# Fitting a helical minibinder to a YceI family protein

An exposed hydrophobic side chain offers a binder something to bury, but covering it often means covering polar groups too, and these need new partners when they lose their water. This site on a YceI family protein from Dyadobacter poses that problem. It combines glycine-rich loops bearing greasy side chains, exposed backbone, and a polar patch around an arginine.

Target sequence: MIKYLFFAICIFTPGILTAQTWNVQSTNISFQASMFGADVDGTFKGFKGSVIFDPLHPESASISGSVDAATLTTGNSLRDRHLKEKEQFFEAIKYPRITMKSTKIEKAATGYTGTFDLTLKTVTKSVKIPFTFLKTGSNAIIKANVEINRKDWKFGGNPIGMSDKVKLNFELNLSPVNL

Starting minibinder, 70 residues: SVLDKMSKKEKKEIKDDVLDILMEIAQNDAKTVKEAVDLAIEKVKERGKKGDPKAEAMLEMLKKKRKSLN

Predicted structure:
Amino acid sequence: MIKYLFFAICIFTPGILTAQTWNVQSTNISFQASMFGADVDGTFKGFKGSVIFDPLHPESASISGSVDAATLTTGNSLRDRHLKEKEQFFEAIKYPRITMKSTKIEKAATGYTGTFDLTLKTVTKSVKIPFTFLKTGSNAIIKANVEINRKDWKFGGNPIGMSDKVKLNFELNLSPVNL
Amino acid sequence: SVLDKMSKKEKKEIKDDVLDILMEIAQNDAKTVKEAVDLAIEKVKERGKKGDPKAEAMLEMLKKKRKSLN
């Protein structure tokens, strides 16, 4: 009575049939604005999100994420407090997450173009973001740079001395989801 | 010049203080960048008369900025 055989049912492994999912190991998410002609750099931490991306099938991709507005730093504690607290800026207690969610991802001549809904406080606007996806062994890196106009999100108030344009930089360091 | 003798960290602290002064003036008292810089120069001069050790460096930075606006 020891003739019981295991049936190997490999054909029902759903992970093989899905788009490739990535763990986000670390991020560098930053912005640069100009105030009175001087560059002010800021960073955010506390990334939460989802990266589903196969470089051969970008049309099936889904990339979303958010950062914790309270983690903002520009390297000056008084400025950081003002940016996090004042009504014209982040209001990080009232609006704790800044979010991006892809609506379309396409192959481009050199890399990819993603269309994302960027939500800052109460305003959501669509942004087209060129990005690269570089595999390094089993790991990968997504890099993107885009310039936005903060006024589209009604952010930062009257612009005496403050630039309307803000440069955004995204770096996501990815590892494959283990089976 | 005073700024040329400063470390990178010291220059950054002066820049941050100048930006804080400029932003406050721009929100409350000024309608143009030139006006904000002129008001900041006067505010920093008054601080210097009262013994602020950063005043000379802040003034040098503001005067360079003012010159670039011509």

Nothing here has been assayed: all structures and effects on binding are model predictions.

At the start, the binder's first helix supplies most of the interface. Its L19, L22 and M23 gather around target F36, joined by V33 from the second helix and K65 from the third. Binder D16 pairs with target R79, while binder A26 meets target I160. Each candidate is made from, and compared with, the best design so far, called the parent sequence.

## The first helix and the polar patch

Carrying D16F and L19Y, the binder is predicted to interact with the target far more weakly than the parent sequence does. In the parent, D16 lies against target N76 and forms a salt bridge with R79, while L19 rests on target M35, F36 and A38. The candidate has no reliable pose. Losing the charge pair and crowding the leucine's space are both plausible causes, and this double replacement cannot separate them.

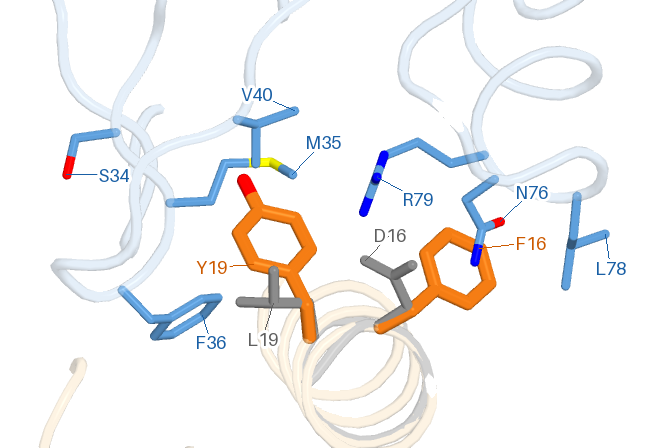
D16F and L19Y overlaid on the earlier pose near target M35, F36, N76 and R79, with old side chains gray, new ones orange and target residues blue. The close-ups each come from a single predicted structure, whose polar contacts are dashed; the description keeps to bonds found in a majority of the models.

The D20L variant is about equal to the parent sequence in predicted binding. The aspartate on the first helix only grazes target N76, L78 and R79, whereas leucine settles against L78 and R79. The added contact brings no evident benefit, perhaps because this rim position stays partly wet. The parent keeps D20.

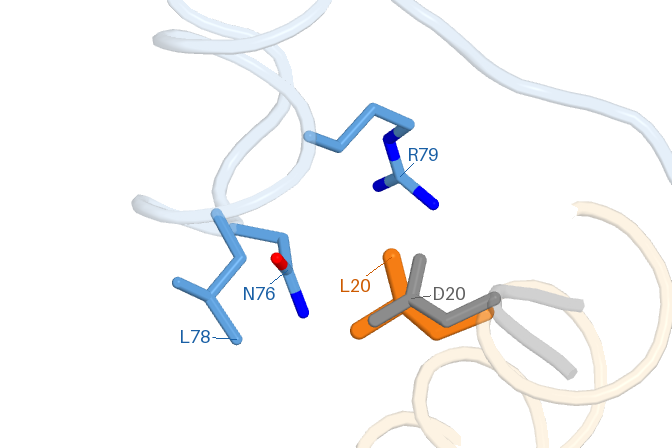
D20L beside target N76, L78 and R79.

For D16L, the computed verdict is detrimental. Leucine is close to aspartate in size but cannot offer target R79 a negative charge or target N76 a polar partner, and the model no longer places the binder with confidence. Both nonpolar replacements of D16 are consistent with a need for the salt bridge, and this one isolates the position.

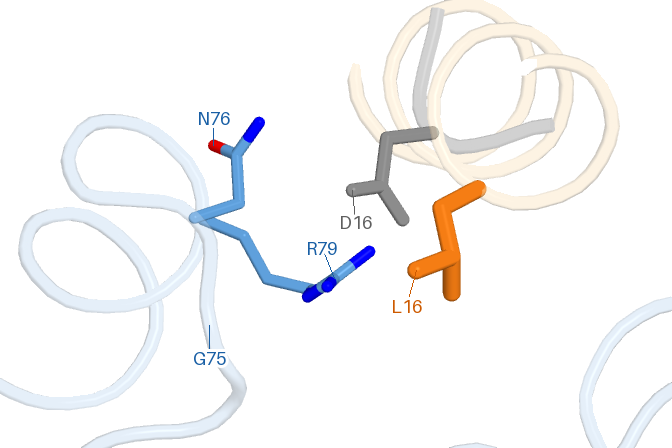
D16L with target G75, N76 and R79.

## Around target I160 and F36

With K31Y, the modelled interaction is much weaker than that of the parent sequence. K31 sits in the loop after the binder's first helix and just brushes target I160. A ring might seem a good partner for isoleucine, yet no dependable pose emerges. So slight an original contact does not explain the loss.

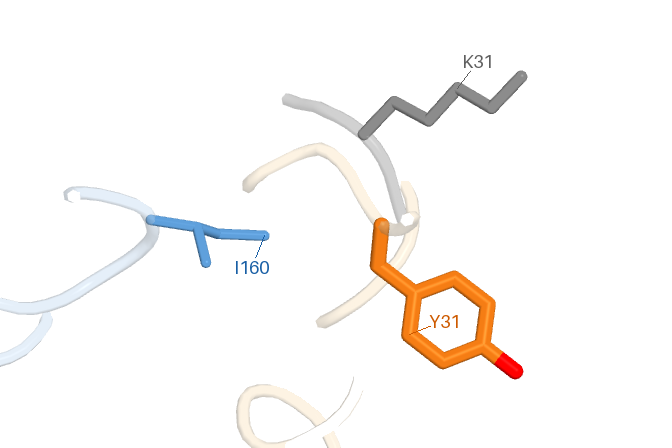
K31Y near target I160.

The variant combining K31M and T32V is predicted to be a far weaker binder than the parent sequence. Both loop residues originally lie at the fringe of target I160, and the candidate's placement is uncertain. A threonine just before a helix often caps it with its hydroxyl, which valine lacks. Together with K31Y, this suggests that the loop's polar residues may support the binder's own shape, although T32V is not tested alone.

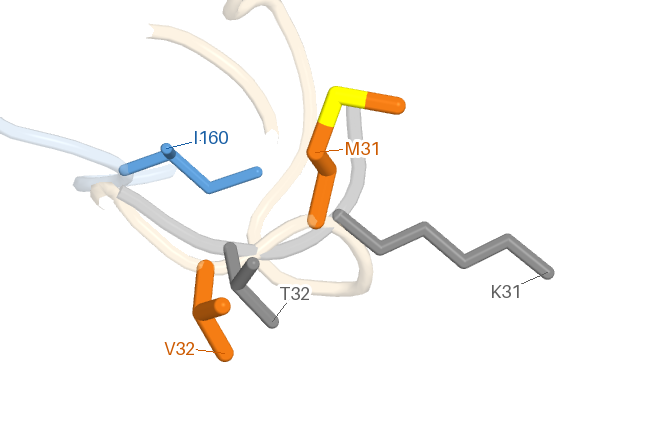
K31M and T32V overlaid on the earlier pose near target I160.

For D20G with A26V, the predicted effect is strongly detrimental. In the parent's first helix, D20 hardly reaches the polar patch and A26 fits against target I160. The candidate yields no trustworthy pose. Glycine tends to destabilize helices, and branched valine may be too wide for the alanine's place, so either could be responsible.

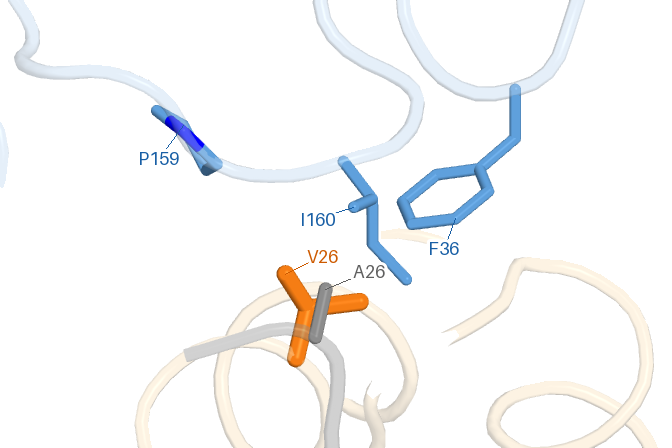
A26V with target F36, P159 and I160.

Carrying V33Y, the binder is expected to hold the target more weakly than the parent sequence does. V33 reaches from the second helix to target F36. Tyrosine could in principle stack with that ring, but the model finds no settled arrangement. The larger side chain probably overfills a space already shared by several binder residues.

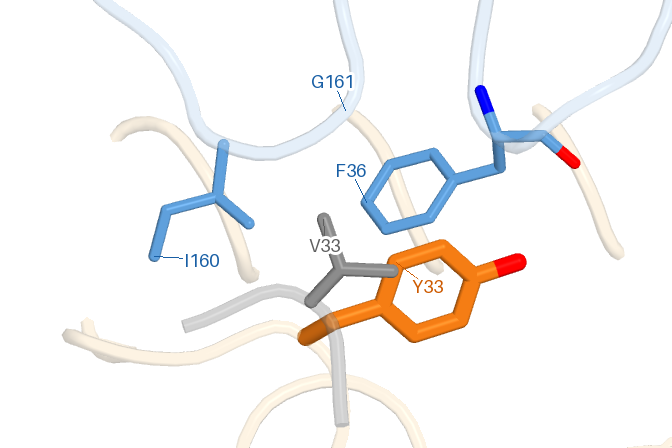
V33Y with target F36, I160 and G161.

## Along the first helix

The K15P variant is a weaker binder than the parent sequence in the prediction. K15 makes a hydrogen bond to the backbone of target D39, on a strand, and with proline the pose becomes uncertain. Proline cannot donate that bond and also disrupts helices, so the result need not mean that lysine itself is special.

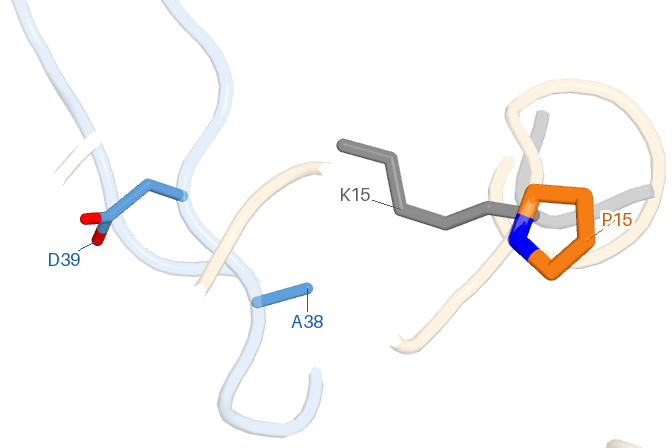
K15P beside target A38 and D39.

For Q27Y, the computed verdict is beneficial. Glutamine, near the end of the first helix, scarcely meets target Q88. Tyrosine lies against target Q88, F89, G156, P159 and M162, and makes a hydrogen bond to the backbone of G156. Its ring likely suits this largely nonpolar hollow while its hydroxyl satisfies a polar group there.

Other contacts shift too. Binder M23 gains target M162, and binder A26 and A36 reach target F36, while binder L19 loses touch with it. Q27Y enters the parent sequence.

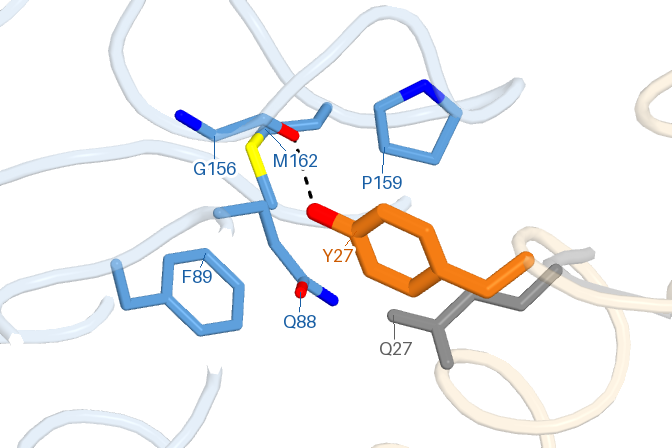
Q27Y among target Q88, F89, G156, P159 and M162.

## The polar patch and the third helix

With D20N and K65Y, the binder forms a far stronger predicted interaction than the parent sequence does. Where aspartate made only glancing contact, N20 hydrogen-bonds to target N76 and rests on L78. Its amide can both donate and accept hydrogen bonds, a sensible match for another asparagine.

On the third helix, Y65 does what the lysine did, touching target F36 and hydrogen-bonding to its backbone, although a rigid ring may cover F36 better. Neither replacement can be credited alone. Both join Y27 in the parent sequence.

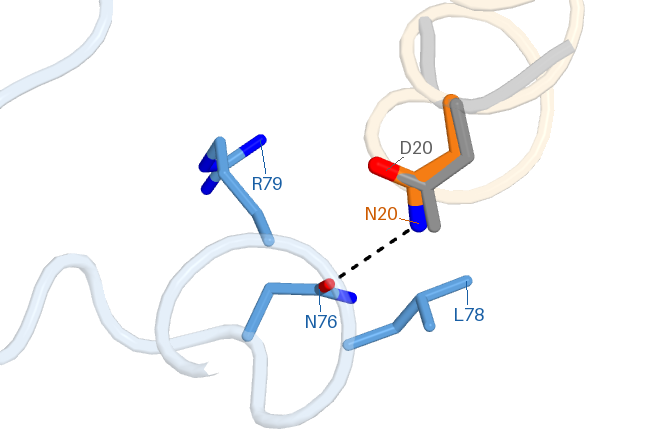
D20N beside target N76, L78 and R79.

The Y65F variant is essentially no different from the parent sequence in modelled binding. Phenylalanine retains the contact with target F36 but loses the hydrogen bond to its backbone. That bond therefore appears dispensable, perhaps because it only repays the cost of taking the hydroxyl out of water. The parent keeps Y65.

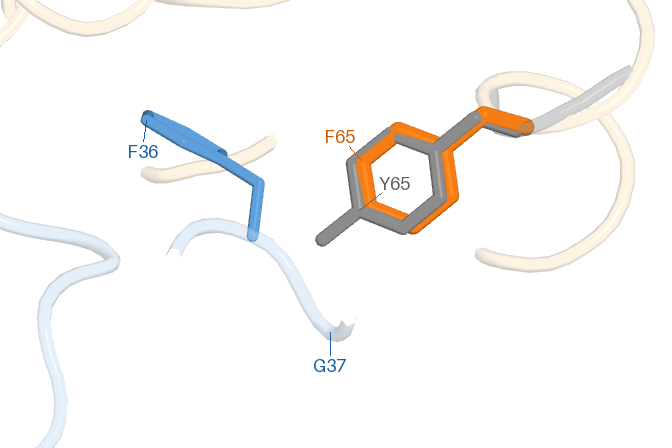
Y65F with target F36 and G37.

## The first helix, from hollow to center

For Y27G, the predicted effect is severely detrimental. Glycine makes no lasting contact with the target, giving up the hollow around F89, P159 and M162 as well as the bond to G156. Binder K15 regains its hydrogen bond to the backbone of target D39, which does not compensate. The empty hollow is the likely cause, possibly compounded by a looser helix.

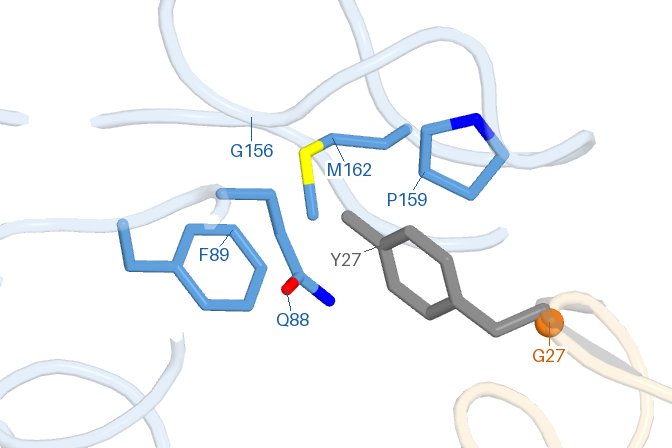
Y27G with target Q88, F89, G156, P159 and M162.

Carrying L19V and N20H, the binder is predicted to engage the target much more weakly than the parent sequence does. The shorter valine keeps target M35 but loses A38. Histidine keeps target L78 but loses the hydrogen bond to N76. Binder D16 also slips from N76, and binder K12 moves away from the like charge of target R79, an apparent relief that does not rescue the candidate. This stretch of helix seems to sit less snugly, through either replacement or both.

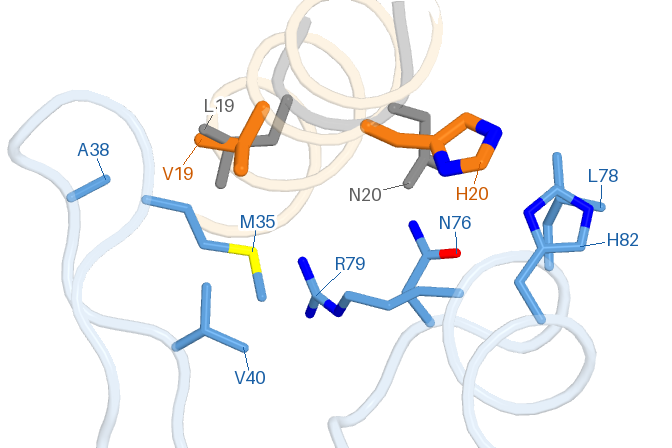
L19V and N20H with target M35, A38, N76, L78 and R79.

The L22S variant is expected to bind more weakly than the parent sequence. Serine still touches target F36, and binder V37 now does too. However, a small polar side chain probably shields the aromatic ring less well than leucine. A contact can persist while its quality declines.

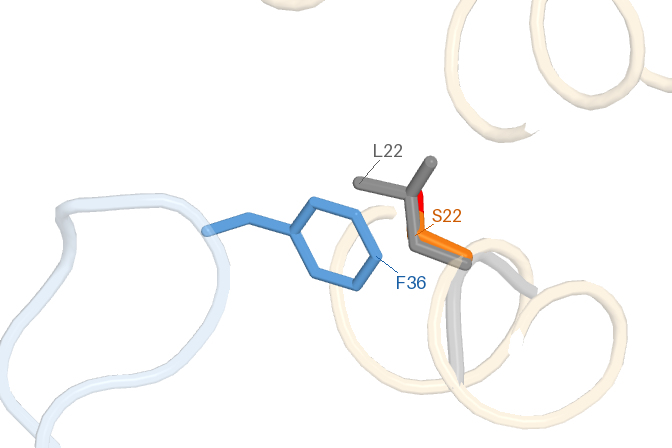
L22S against target F36.

For L22V, the modelled verdict is detrimental. Valine also remains against target F36, while binder Y27 loses contact with target Q88. Since valine is nonpolar, polarity alone cannot explain both results at position 22. They suggest that leucine's reach matters.

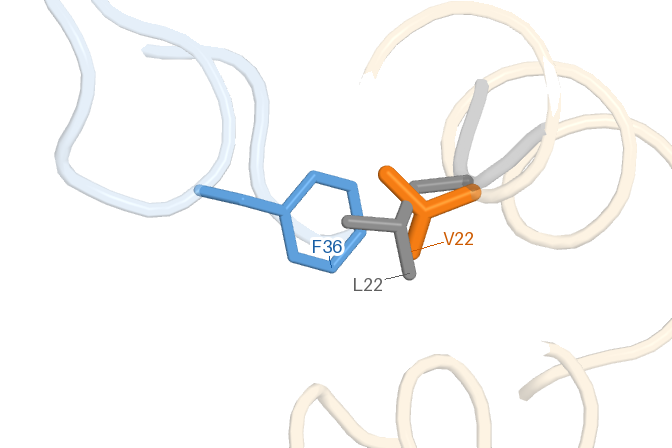
L22V against target F36.

With K15N and Y27F, the predicted interaction is weaker than that of the parent sequence. K15 by now only skims target A38 and D39, and asparagine skims just A38. F27 touches the same target residues as tyrosine but cannot hydrogen-bond to G156. The missing hydroxyl is a plausible cause, though K15N, which removes a charge near D39, may contribute.

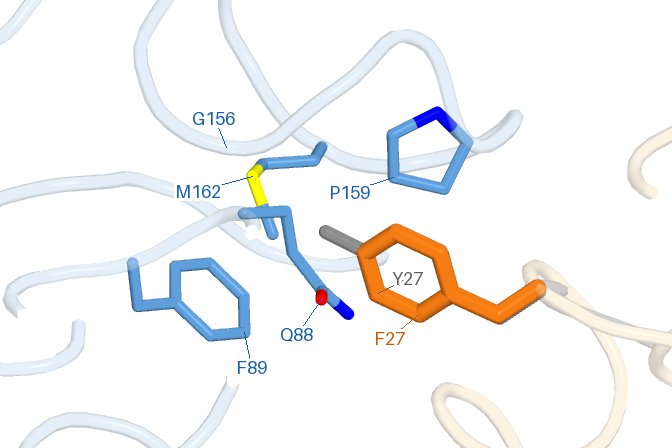
Y27F among target Q88, F89, G156, P159 and M162.

## What the site asks of a binder

The best design carries D20N, Q27Y and K65Y. It has a confidently modelled interface and is predicted to bind far better than the starting design.

Final sequence: SVLDKMSKKEKKEIKDDVLNILMEIAYNDAKTVKEAVDLAIEKVKERGKKGDPKAEAMLEMLKKYRKSLN

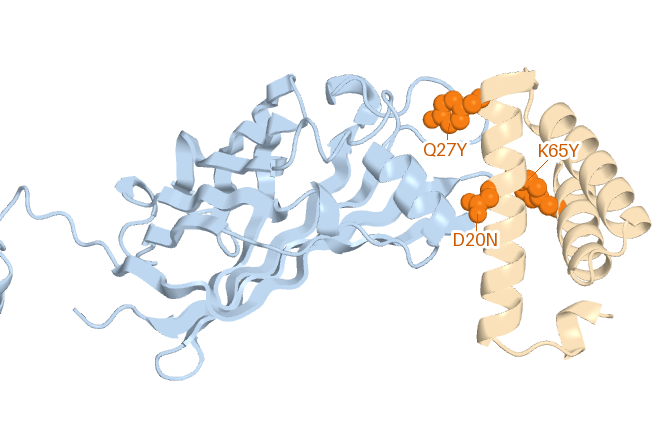
The final complex, with the target pale blue, the binder pale orange and side chains that differ from the start as orange spheres.

The predictions favor a close-fitting nonpolar enclosure for target F36, built from binder L22, M23, A26, V33, A36 and Y65, with L19 covering nearby target M35 and A38. Position 22 prefers leucine to the shorter residues tried, position 33 prefers valine to tyrosine, and position 65 accepts tyrosine or phenylalanine.

The clearest single gain in predicted binding comes from tyrosine at binder position 27, which fills the hollow by target F89, P159 and M162 and bonds to the backbone of G156. At the polar patch, the predictions favor aspartate at binder position 16 opposite target R79. Asparagine at position 20 provides a partner for target N76, though its benefit is seen only together with K65Y.

They argue against stripping the charge from position 16, shrinking positions 22 or 27, putting proline in the first helix, and making the loop at 31 and 32 more hydrophobic. On this target, added nonpolar surface appears to help where there is a hollow to receive it and the neighboring polar groups keep their partners.